The target is an HTH marR-type domain-containing protein from Pseudomonadota.

Target sequence: MHQMDQLGALMAQISRQYDRWAKQHGINYNILAVFYTLAAQGPCTQKQIGESWQLPKQTVFSVCRQLHAQGYLSFGLSSRDKREKTLHFTAHGAAFALPIVEQMQAMERQLFENFGEQAGTRLIEEMHRFTDVLAQTMFADHQ

Starting minibinder sequence: MSKRGRKSKRERRLERLKRLLKFAIRLLRQAEAQLKIVKEAEKDGEGDSEELKQEIKEIEELIEFIEKLIIILVKEIIEVESQ

Here is the predicted structure of the unmutated complex.
């Protein structure tokens, strides 16, 4: 019995559940990530979205271009770098996205209440530690 | 038509409206801050003037939408609270 196989299956299950939830709302997981980032943090760059969600640069670019073409997002000036454009909602995009983001946050709040607040805190702490140990173990012999 | 209980369903709707109102207020403040930044950049001649003017227009439209949404949400909250 391999613990990494069990962990991988659980992570895949979480991802499928979020994607299924997103699809019930007429979007997919990657679109949901963009909408949430903009609703929670305000205007931000594609780089910031990718870093927040550990999404490949090409994935973020493709999703943002799609959402711009649909009239949900607009590009503007970067608040950090005069050459890097920020993304922000259009009025049409906000009307579509905000109810979805609110429903997701309500569901997630209920999830951690059901799971237990202390249990949730311990889960996040152990995942942080696990990912640090994973990186150290995978790349410890790089010199 | 499925009912769970009068109090629970009504109370959940009120909580959703209040959370959405909180989102709307935060988004309004963020949009106003961004508008100020873009207007200052346009005034200073930074970047492409036509692109900046278009961004200003889009942000102003967003602000107008959010202000209308806030009014609707406040009216709905008052209605739910008053029965």
């Amino acid at each position: 019995m391999h613990q990494m196989d069990q962990l991988g299956a659980l992570m895949a299950q979480i991802s499928r559940q979020y994607d299924r939830w997103a699809k019930q709302h007429g979007i997919n997981y990657n679109i949901l990530a963009v909408f949430y980032t903009l609703a929670a943090q305000g205007p931000c760059t594609q780089k910031q979205i990718g870093e927040s969600w550990q999404l490949p640069k090409q994935t973020v670019f493709s999703v943002c271009r799609q959402l711009h073409a649909q009239g949900y997002l607009s590009f503007g000036l970067s608040s950090r770098d005069k050459r890097e454009k920020t993304l922000h909602f259009t009025a049409h995009g906000a009307a579509f996205a905000l109810p979805i983001v609110e429903q997701m946050q309500a569901m997630e709040r209920q999830l951690f209440e059901n799971f237990g607040e202390q249990a949730g805190t311990r889960l996040i702490e152990e995942m942080h530690r696990f990912t640090d140990v994973l990186a150290q173990t995978m790349f410890a012999d790089h010199q | 038509m499925s009912k769970r209980g009068r109090k629970s369903k009504r109370e959940r709707r009120l909580e959703r409206l209040k959370r959405l109102l909180k989102f709307a207020i935060r988004l309004l403040r963020q949009a106003e801050a961004q508008l100020k930044i873009v207007k200052e950049a346009e005034k200073d001649g930074e970047g492409d003037s036509e692109e900046l003017k278009q961004e200003i227009k889009e942000i102003e439209e967003l602000i107008e939408f959010i202000e209308k949404l806030i009014i609707i949400l406040v009216k709905e909250i008052i209605e739910v609270e008053s029965q």

All structures and effects on binding described here were computed, and none has been tested experimentally.

## Mutant 1: Q34H and L62I

Q34, in the binder's first helix, lay at the edge of contact with target P43, L77 and T86, while L62, in the second helix, grazed target F89, T90, A91 and A94. The modelled interaction got weaker, and the starting design was kept. The mutant could not be placed on the target with confidence, leaving no reliable contacts to explain the loss.

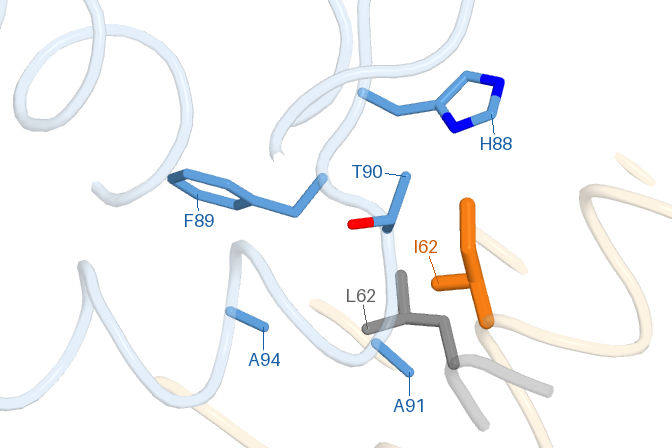
L62I beside target F89, T90, A91 and A94, with the old side chain in gray, the new one in orange and target residues in blue. Each close-up shows one of several predicted models, with close polar atoms joined by dashes; the text goes by what most predictions agree on, which may be fewer bonds.

## Mutant 2: F23I and F65Y

Binder F23, in the first helix, rested against target V101, E102 and Q105, and F65, in the second, covered target A91, A94 and A95. Predicted affinity increased greatly, and both changes were carried forward. I23 packed against target L98 and E102, Y65 kept the same alanines, and binder R19 gained contact with target A106. A smaller aliphatic side chain at 23 may have let the helices sit together better, although the two changes were not separated.

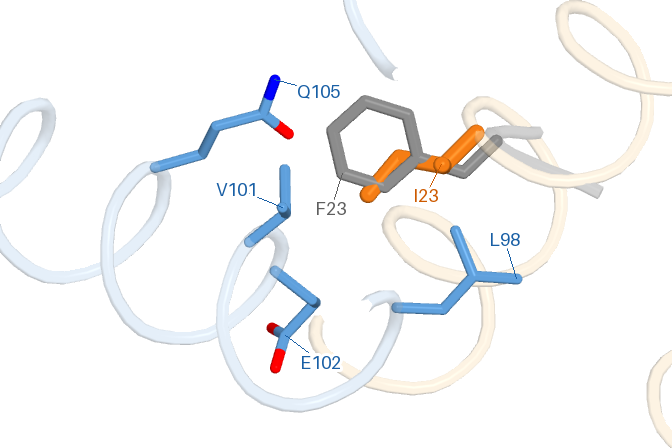
F23I with target L98, V101, E102 and Q105.

## Mutant 3: R16K, R26T and Q30N

Along the binder's first helix, R16 touched target E102, R26 touched A40 and Q30 touched G42. This mutant came out ahead in the prediction and became the best design so far. K16 and N30 kept their predecessors' partners, T26 only brushed target A39 and A40, and binder I23 added target V101. Shorter side chains may have suited the close approach to target residues 39–42, but no single change could be credited.

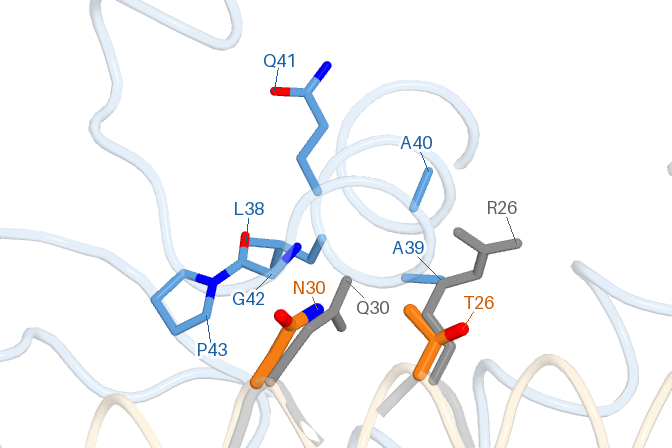
Q30N and R26T near target A39, A40, Q41 and G42.

## Mutant 4: Q34E and E55Y

Binder Q34 lay against target P43. E55, in the second helix, packed on target G76 and hydrogen-bonded to H88 and the L77 backbone. The pair was predicted to weaken binding and was dropped. E34 still met P43, while Y55 contacted target F75, G76 and H88 without either hydrogen bond. The cost may have come from those lost bonds or from placing a charge beside the nonpolar proline.

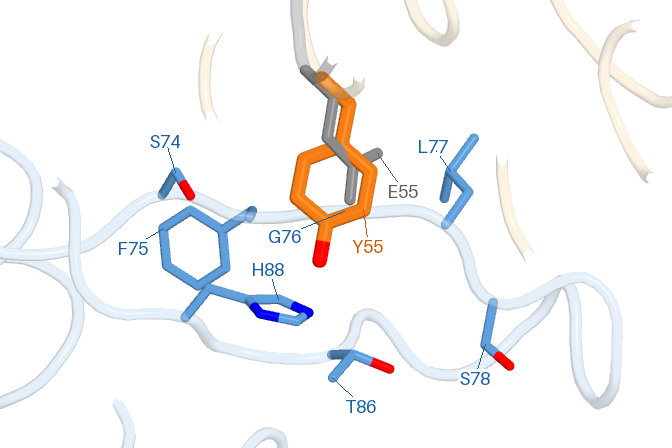
E55Y with target F75, G76, L77 and H88.

## Mutant 5: K18Q, Q34E and E55Y

The same two changes were combined with one at binder K18, a first-helix residue with no persistent target contact. Predicted affinity decreased relative to the best design so far, and none was retained. Q18 also stayed clear of the target, E34 remained on target P43, and Y55 touched target G76 and H88 without hydrogen bonding. The explanation was probably the same as for mutant 4.

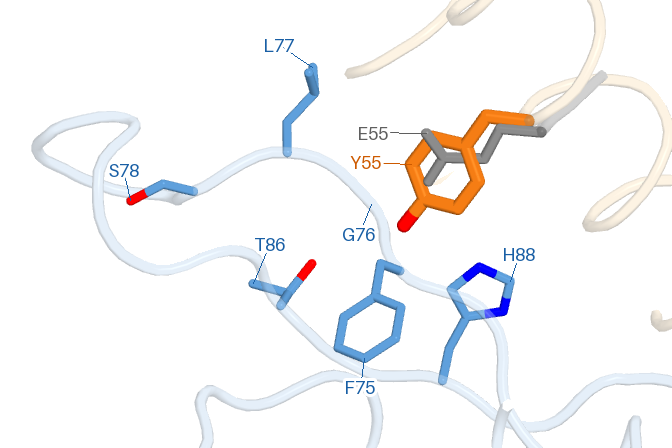
E55Y alongside target G76, L77 and H88.

## Mutant 6: I59L and I66L

In the binder's second helix, I59 packed against target H88, whereas I66 had no lasting contact with the target. The modelled interaction got stronger, and both leucines were kept. L59 stayed on H88 and L66 remained out of contact, but in the first helix L20 gained packing on target L98, and L27 on target A39. Leucine favors helices more than isoleucine does, so the benefit may have come indirectly through the binder's own structure.

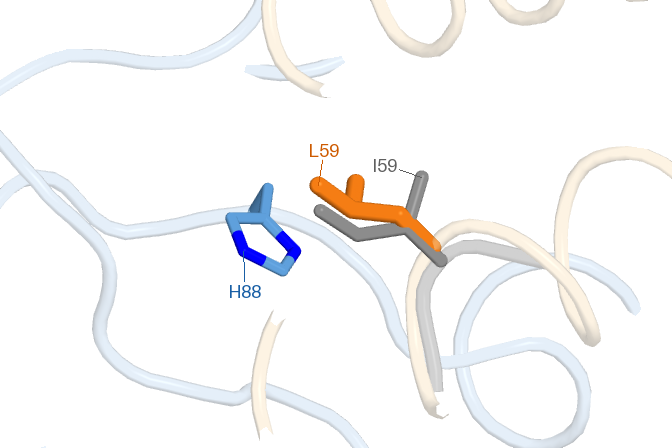
I59L next to target H88.

## Mutant 7: E55Y and Y65F

Binder E55 touched target G76 and hydrogen-bonded to H88 and the L77 backbone, and Y65 lay over target A91, A94 and A95. The mutant fell behind in the prediction and was set aside. Y55 packed on G76, L77 and H88 with no hydrogen bond, and F65 kept the alanines. Binder K7 gained a salt bridge to target E113, but L27 lost target A39, and Q34 lost target P43 and a hydrogen bond to the L77 backbone. These losses may have outweighed the gain, and the role of the hydroxyl at 65 remained unresolved.

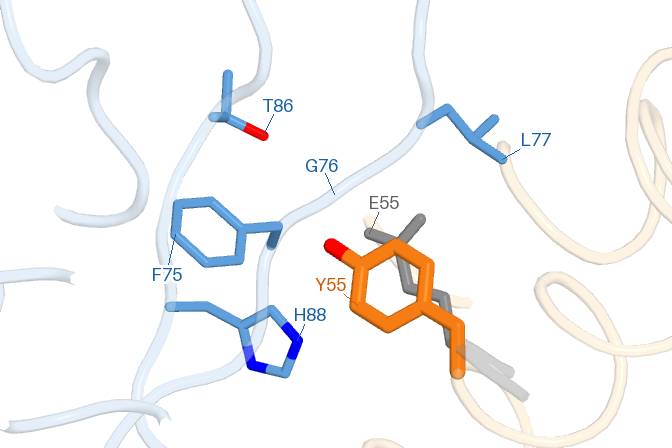
E55Y against target G76, L77 and H88.

## Mutant 8: K3E, K16Y and E61P

K3, in the binder's N-terminal loop, grazed target E113, K16 rested on target E102, and E61, in the second helix, just reached target A91. Predicted affinity decreased sharply, so the changes were discarded. E3 made no stable contact, Y16 and P61 kept their predecessors' partners, and a salt bridge from binder E46 to target K82 disappeared. Proline probably disturbed the helix, although losing the positive charge beside E102 could also have contributed.

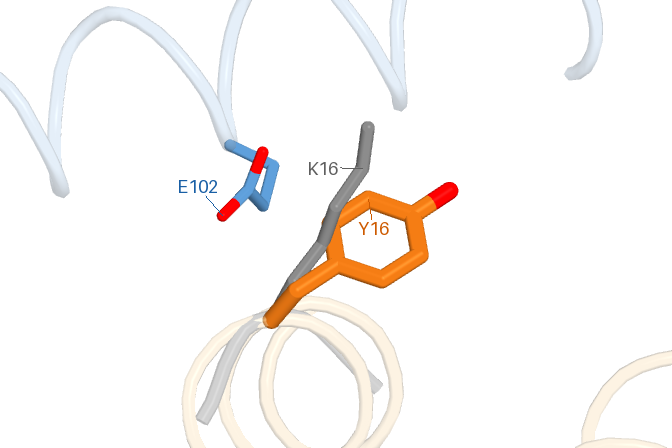
K16Y beside target E102.

## Mutant 9: K22R and L52V

Binder K22, in the first helix, had no regular target partner, and L52, in the second, packed against target L77. Predicted affinity was essentially unchanged, and the best design so far stood. R22 stayed out of contact, the shorter V52 hardly reached L77, and binder K7 came near the similarly charged target R109. Full packing from position 52 therefore appeared dispensable in this setting.

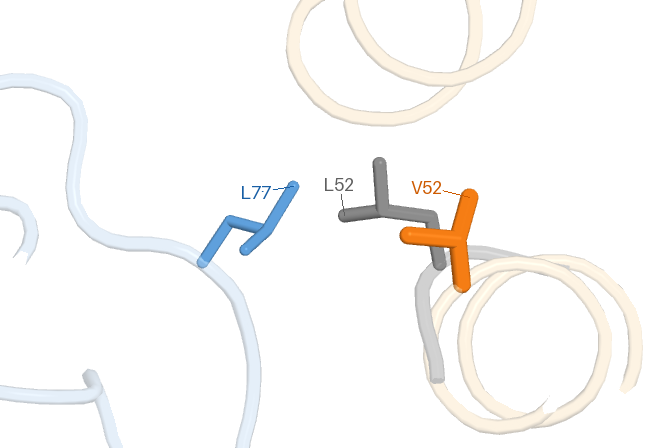
L52V next to target L77.

## Mutant 10: K3E, K16R and I23L

Binder K3 skimmed target E113, K16 touched target E102, and I23 sat among target L98, V101, E102 and Q105. The modelled interaction was about as strong as before, and the changes were not adopted. E3 lost contact, R16 stayed on E102, and L23 kept the isoleucine's partners while adding target A39 and A40. Binder N30, Q34 and E46 lost target G42, P43 and K82, respectively, perhaps offsetting that gain. Either aliphatic residue seemed acceptable at 23.

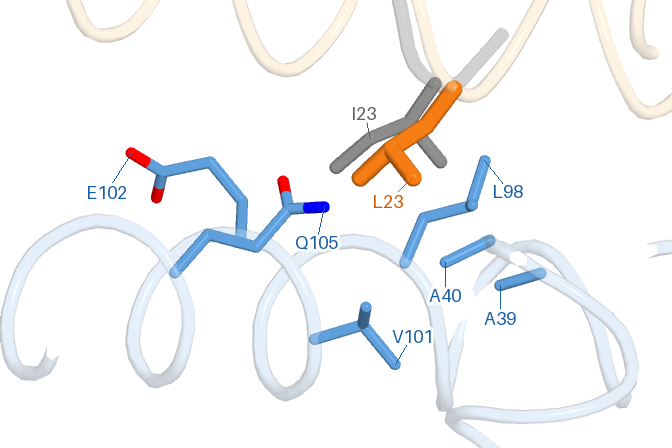
I23L among target A39, A40, L98, V101, E102 and Q105.

## Mutant 11: L20E and E55R

Binder L20 packed against target L98 and E102, while E55 touched target G76 and hydrogen-bonded to H88 and the L77 backbone. Together the changes were predicted to weaken binding severely, and both were rejected. No reliable binding arrangement emerged. Glutamate at 20 would plausibly be unfavorable between a leucine and another glutamate, but the charge reversal at 55 could have been as damaging.

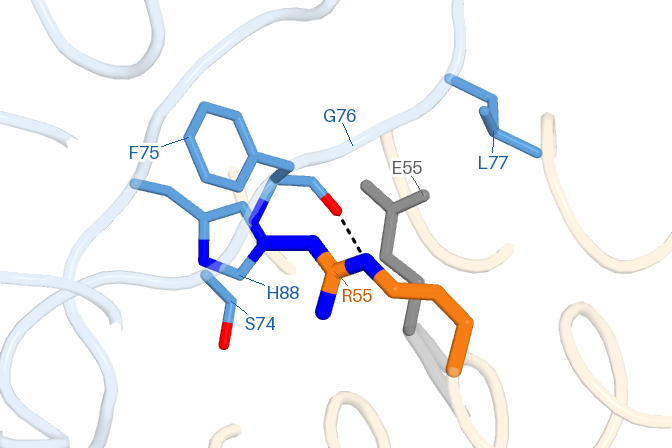
E55R with target G76, L77 and H88.

## Mutant 12: L20A and E58R

Binder L20 contacted target L98 and E102, and E58, in the second helix, hydrogen-bonded to target S74. The mutant came out behind in the prediction and was not kept. The binder adopted a different pose, in which A20 touched only L98 and R58 hydrogen-bonded to the backbone of target Q41. Trimming the leucine or losing the S74 bond may have removed an anchor for the earlier orientation.

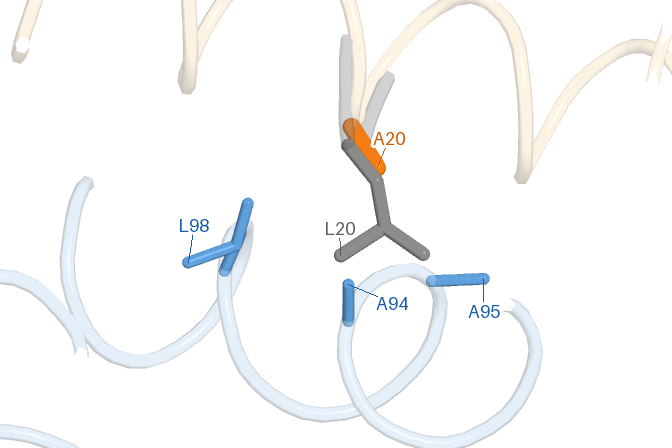
L20A near target A94, A95 and L98, with the old binder superimposed on the new pose.

## Mutant 13: A31T, A41M and E55Y

In the binder's first helix, A31 had no consistent target contact and A41 scarcely reached target L77. E55 packed on target G76, with hydrogen bonds to H88 and the L77 backbone. Predicted affinity increased, and all three changes entered the best design so far.

T31 brushed target P43, M41 packed on L77, and Y55 covered G76, L77 and H88 while hydrogen-bonding to target T86. Binder N30 exchanged its contact with target G42 for packing on Q41 and hydrogen bonds to the A40 and Q41 backbones. Binder L27 lost target A39, and Q34 lost its bond to the L77 backbone. The T86 bond was absent from the three earlier Y55 mutants, suggesting that the tyrosine's value depended on its neighbors, perhaps including the methionine that shared L77.

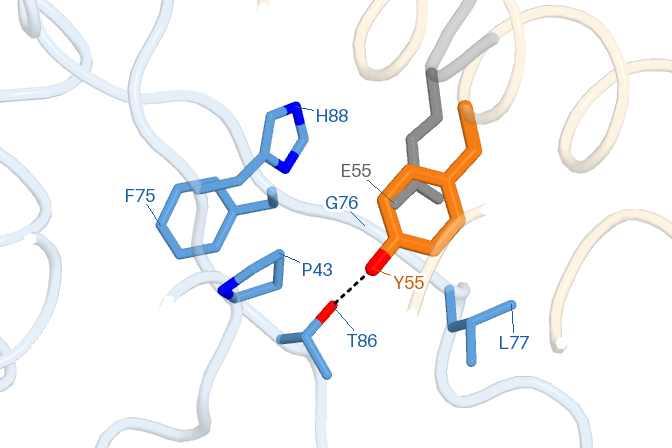
E55Y with target G76, L77, T86 and H88.

## Mutant 14: K16E, L27Q and Y55H

Binder K16 formed a salt bridge with target E102, L27 packed on target F89 and L98, and Y55 lay across target G76, L77 and H88, hydrogen-bonding to T86. The modelled interaction got much weaker, and the changes were abandoned. E16 faced E102 without a salt bridge, Q27 traded its nonpolar packing for a hydrogen bond to the target L38 backbone, and H55 touched only G76. Binder I23 lost target V101 and Q105, and N30 lost its bond to target A40. Each change removed a plausible source of stability, so their shares were unclear.

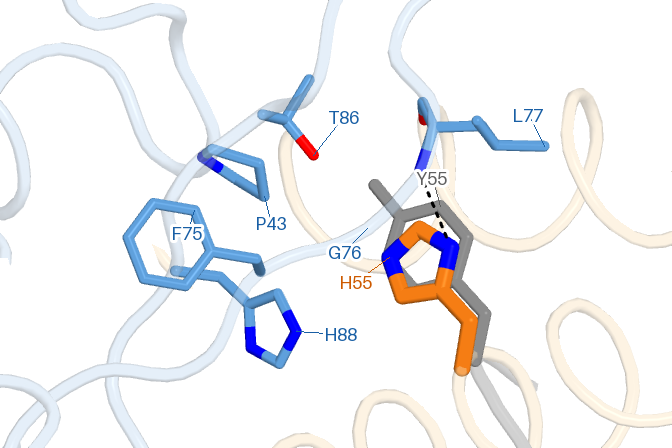
Y55H near target G76, L77, T86 and H88.

## Mutant 15: K7Y and L27F

K7, in the binder's N-terminal loop, sat close to the positively charged target R109, and L27 contacted target F89 and L98. This mutant finished far behind in the prediction and was dropped. Y7 had no steady partner, while F27 kept both contacts and added target A39 and G42. However, binder I23 lost target L98, and K16 lost its salt bridge to target E102. The larger ring may have displaced the first helix, although K7Y was not tested separately.

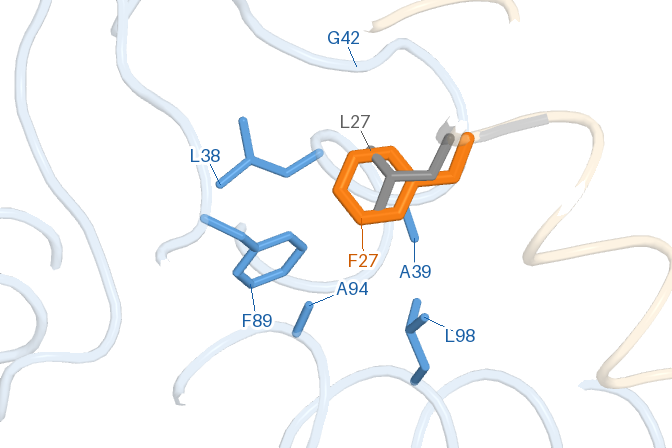
L27F among target A39, G42, F89 and L98.

## Mutant 16: R19K and L27I

Binder R19 packed on target E102 and A106 and formed a salt bridge with E102, while L27 rested on target F89 and L98. A large decrease in predicted affinity followed, and neither change was kept. K19 lay instead against the like-charged target R109, and I27 kept the leucine's partners while adding target A39. Binder E15 gained a salt bridge to R109 and E46 touched target R80, but K16 lost its E102 salt bridge, I23 lost target Q105, and N30 lost its bond to target A40. Losing both bridges to E102 was a likely cost, possibly compounded by isoleucine's different shape.

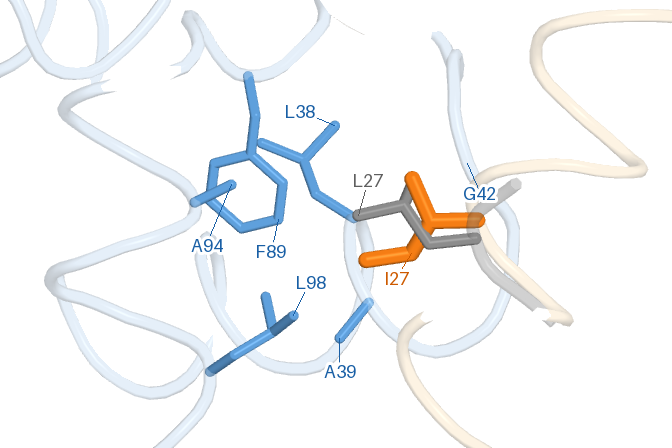
L27I with target A39, F89 and L98.

## Mutant 17: R19K and A24G

Binder R19 bridged to target E102 and touched A106, and A24, one turn or so along the helix, grazed target L98. The changes were predicted to weaken binding and were not retained. K19 touched E102 and R109 without a salt bridge, binder K16 again lost its own bridge, and G24 remained at the fringe of L98. The recurring pattern suggested that arginine held the charge pairing better than lysine, although glycine may also have loosened the helix.

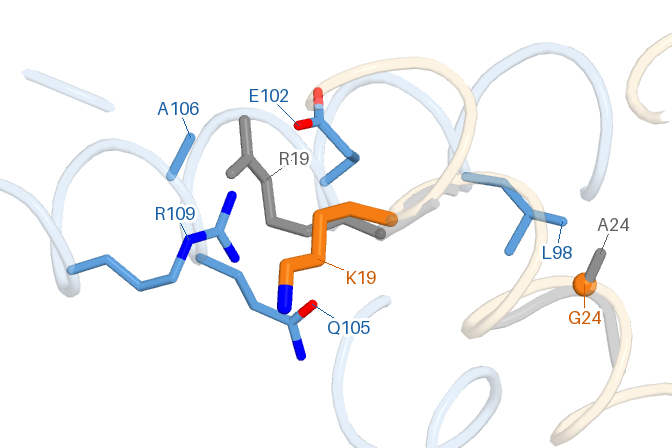
R19K and A24G near target L98, E102, A106 and R109.

## Final design and target preferences

Mutant 13 was the best design overall, with a confidently modelled interface and much higher predicted affinity than the start. It carried R16K, F23I, R26T, Q30N, A31T, A41M, E55Y, I59L, F65Y and I66L.

Final sequence: MSKRGRKSKRERRLEKLKRLLKIAITLLRNTEAQLKIVKEMEKDGEGDSEELKQYIKELEELIEYLEKLIIILVKEIIEVESQ

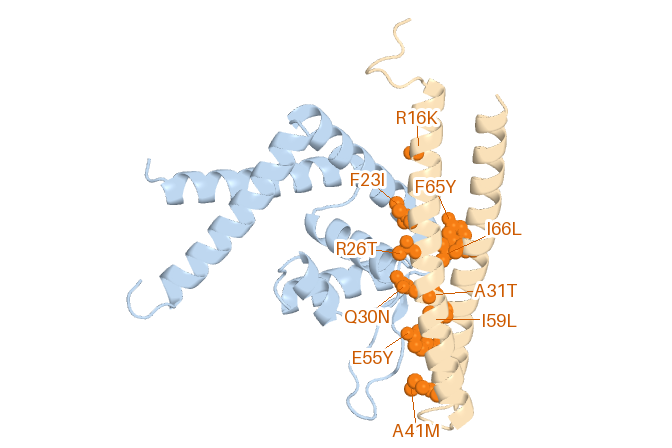
The final complex, with the target in pale blue, the binder in pale orange and side chains that differ from the start as orange spheres.

Because every mutant combined changes, preferences at single positions remained inferences. On the binder's first helix, the predictions favored positive charges facing target E102, with lysine or arginine at 16 and arginine at 19. They favored medium-sized aliphatic residues around target L98: leucine at 20, isoleucine or leucine at 23, and leucine at 27, which also reached target F89. Further along, the best design used N30 to hydrogen-bond to the target A40 and Q41 backbones, a neutral Q34 against target P43, and M41 against target L77.

On the second helix, the predictions favored glutamate at 58 for hydrogen bonds to target S74 and H88, leucines at 59 and 62 against target H88 and F89, and an aromatic residue, here tyrosine, at 65 over target A91, A94 and A95. Tyrosine at 55 was favored only alongside T31 and M41, where it hydrogen-bonded to target T86.

The predictions argued against combinations that removed the positive charge at 16, put lysine at 19, shrank or charged L20, replaced L27, or placed glutamate at 34, arginine or histidine at 55, arginine at 58, or proline or glycine within a helix. Extra contacts did not improve predicted binding when they came at the expense of the E102 salt bridges.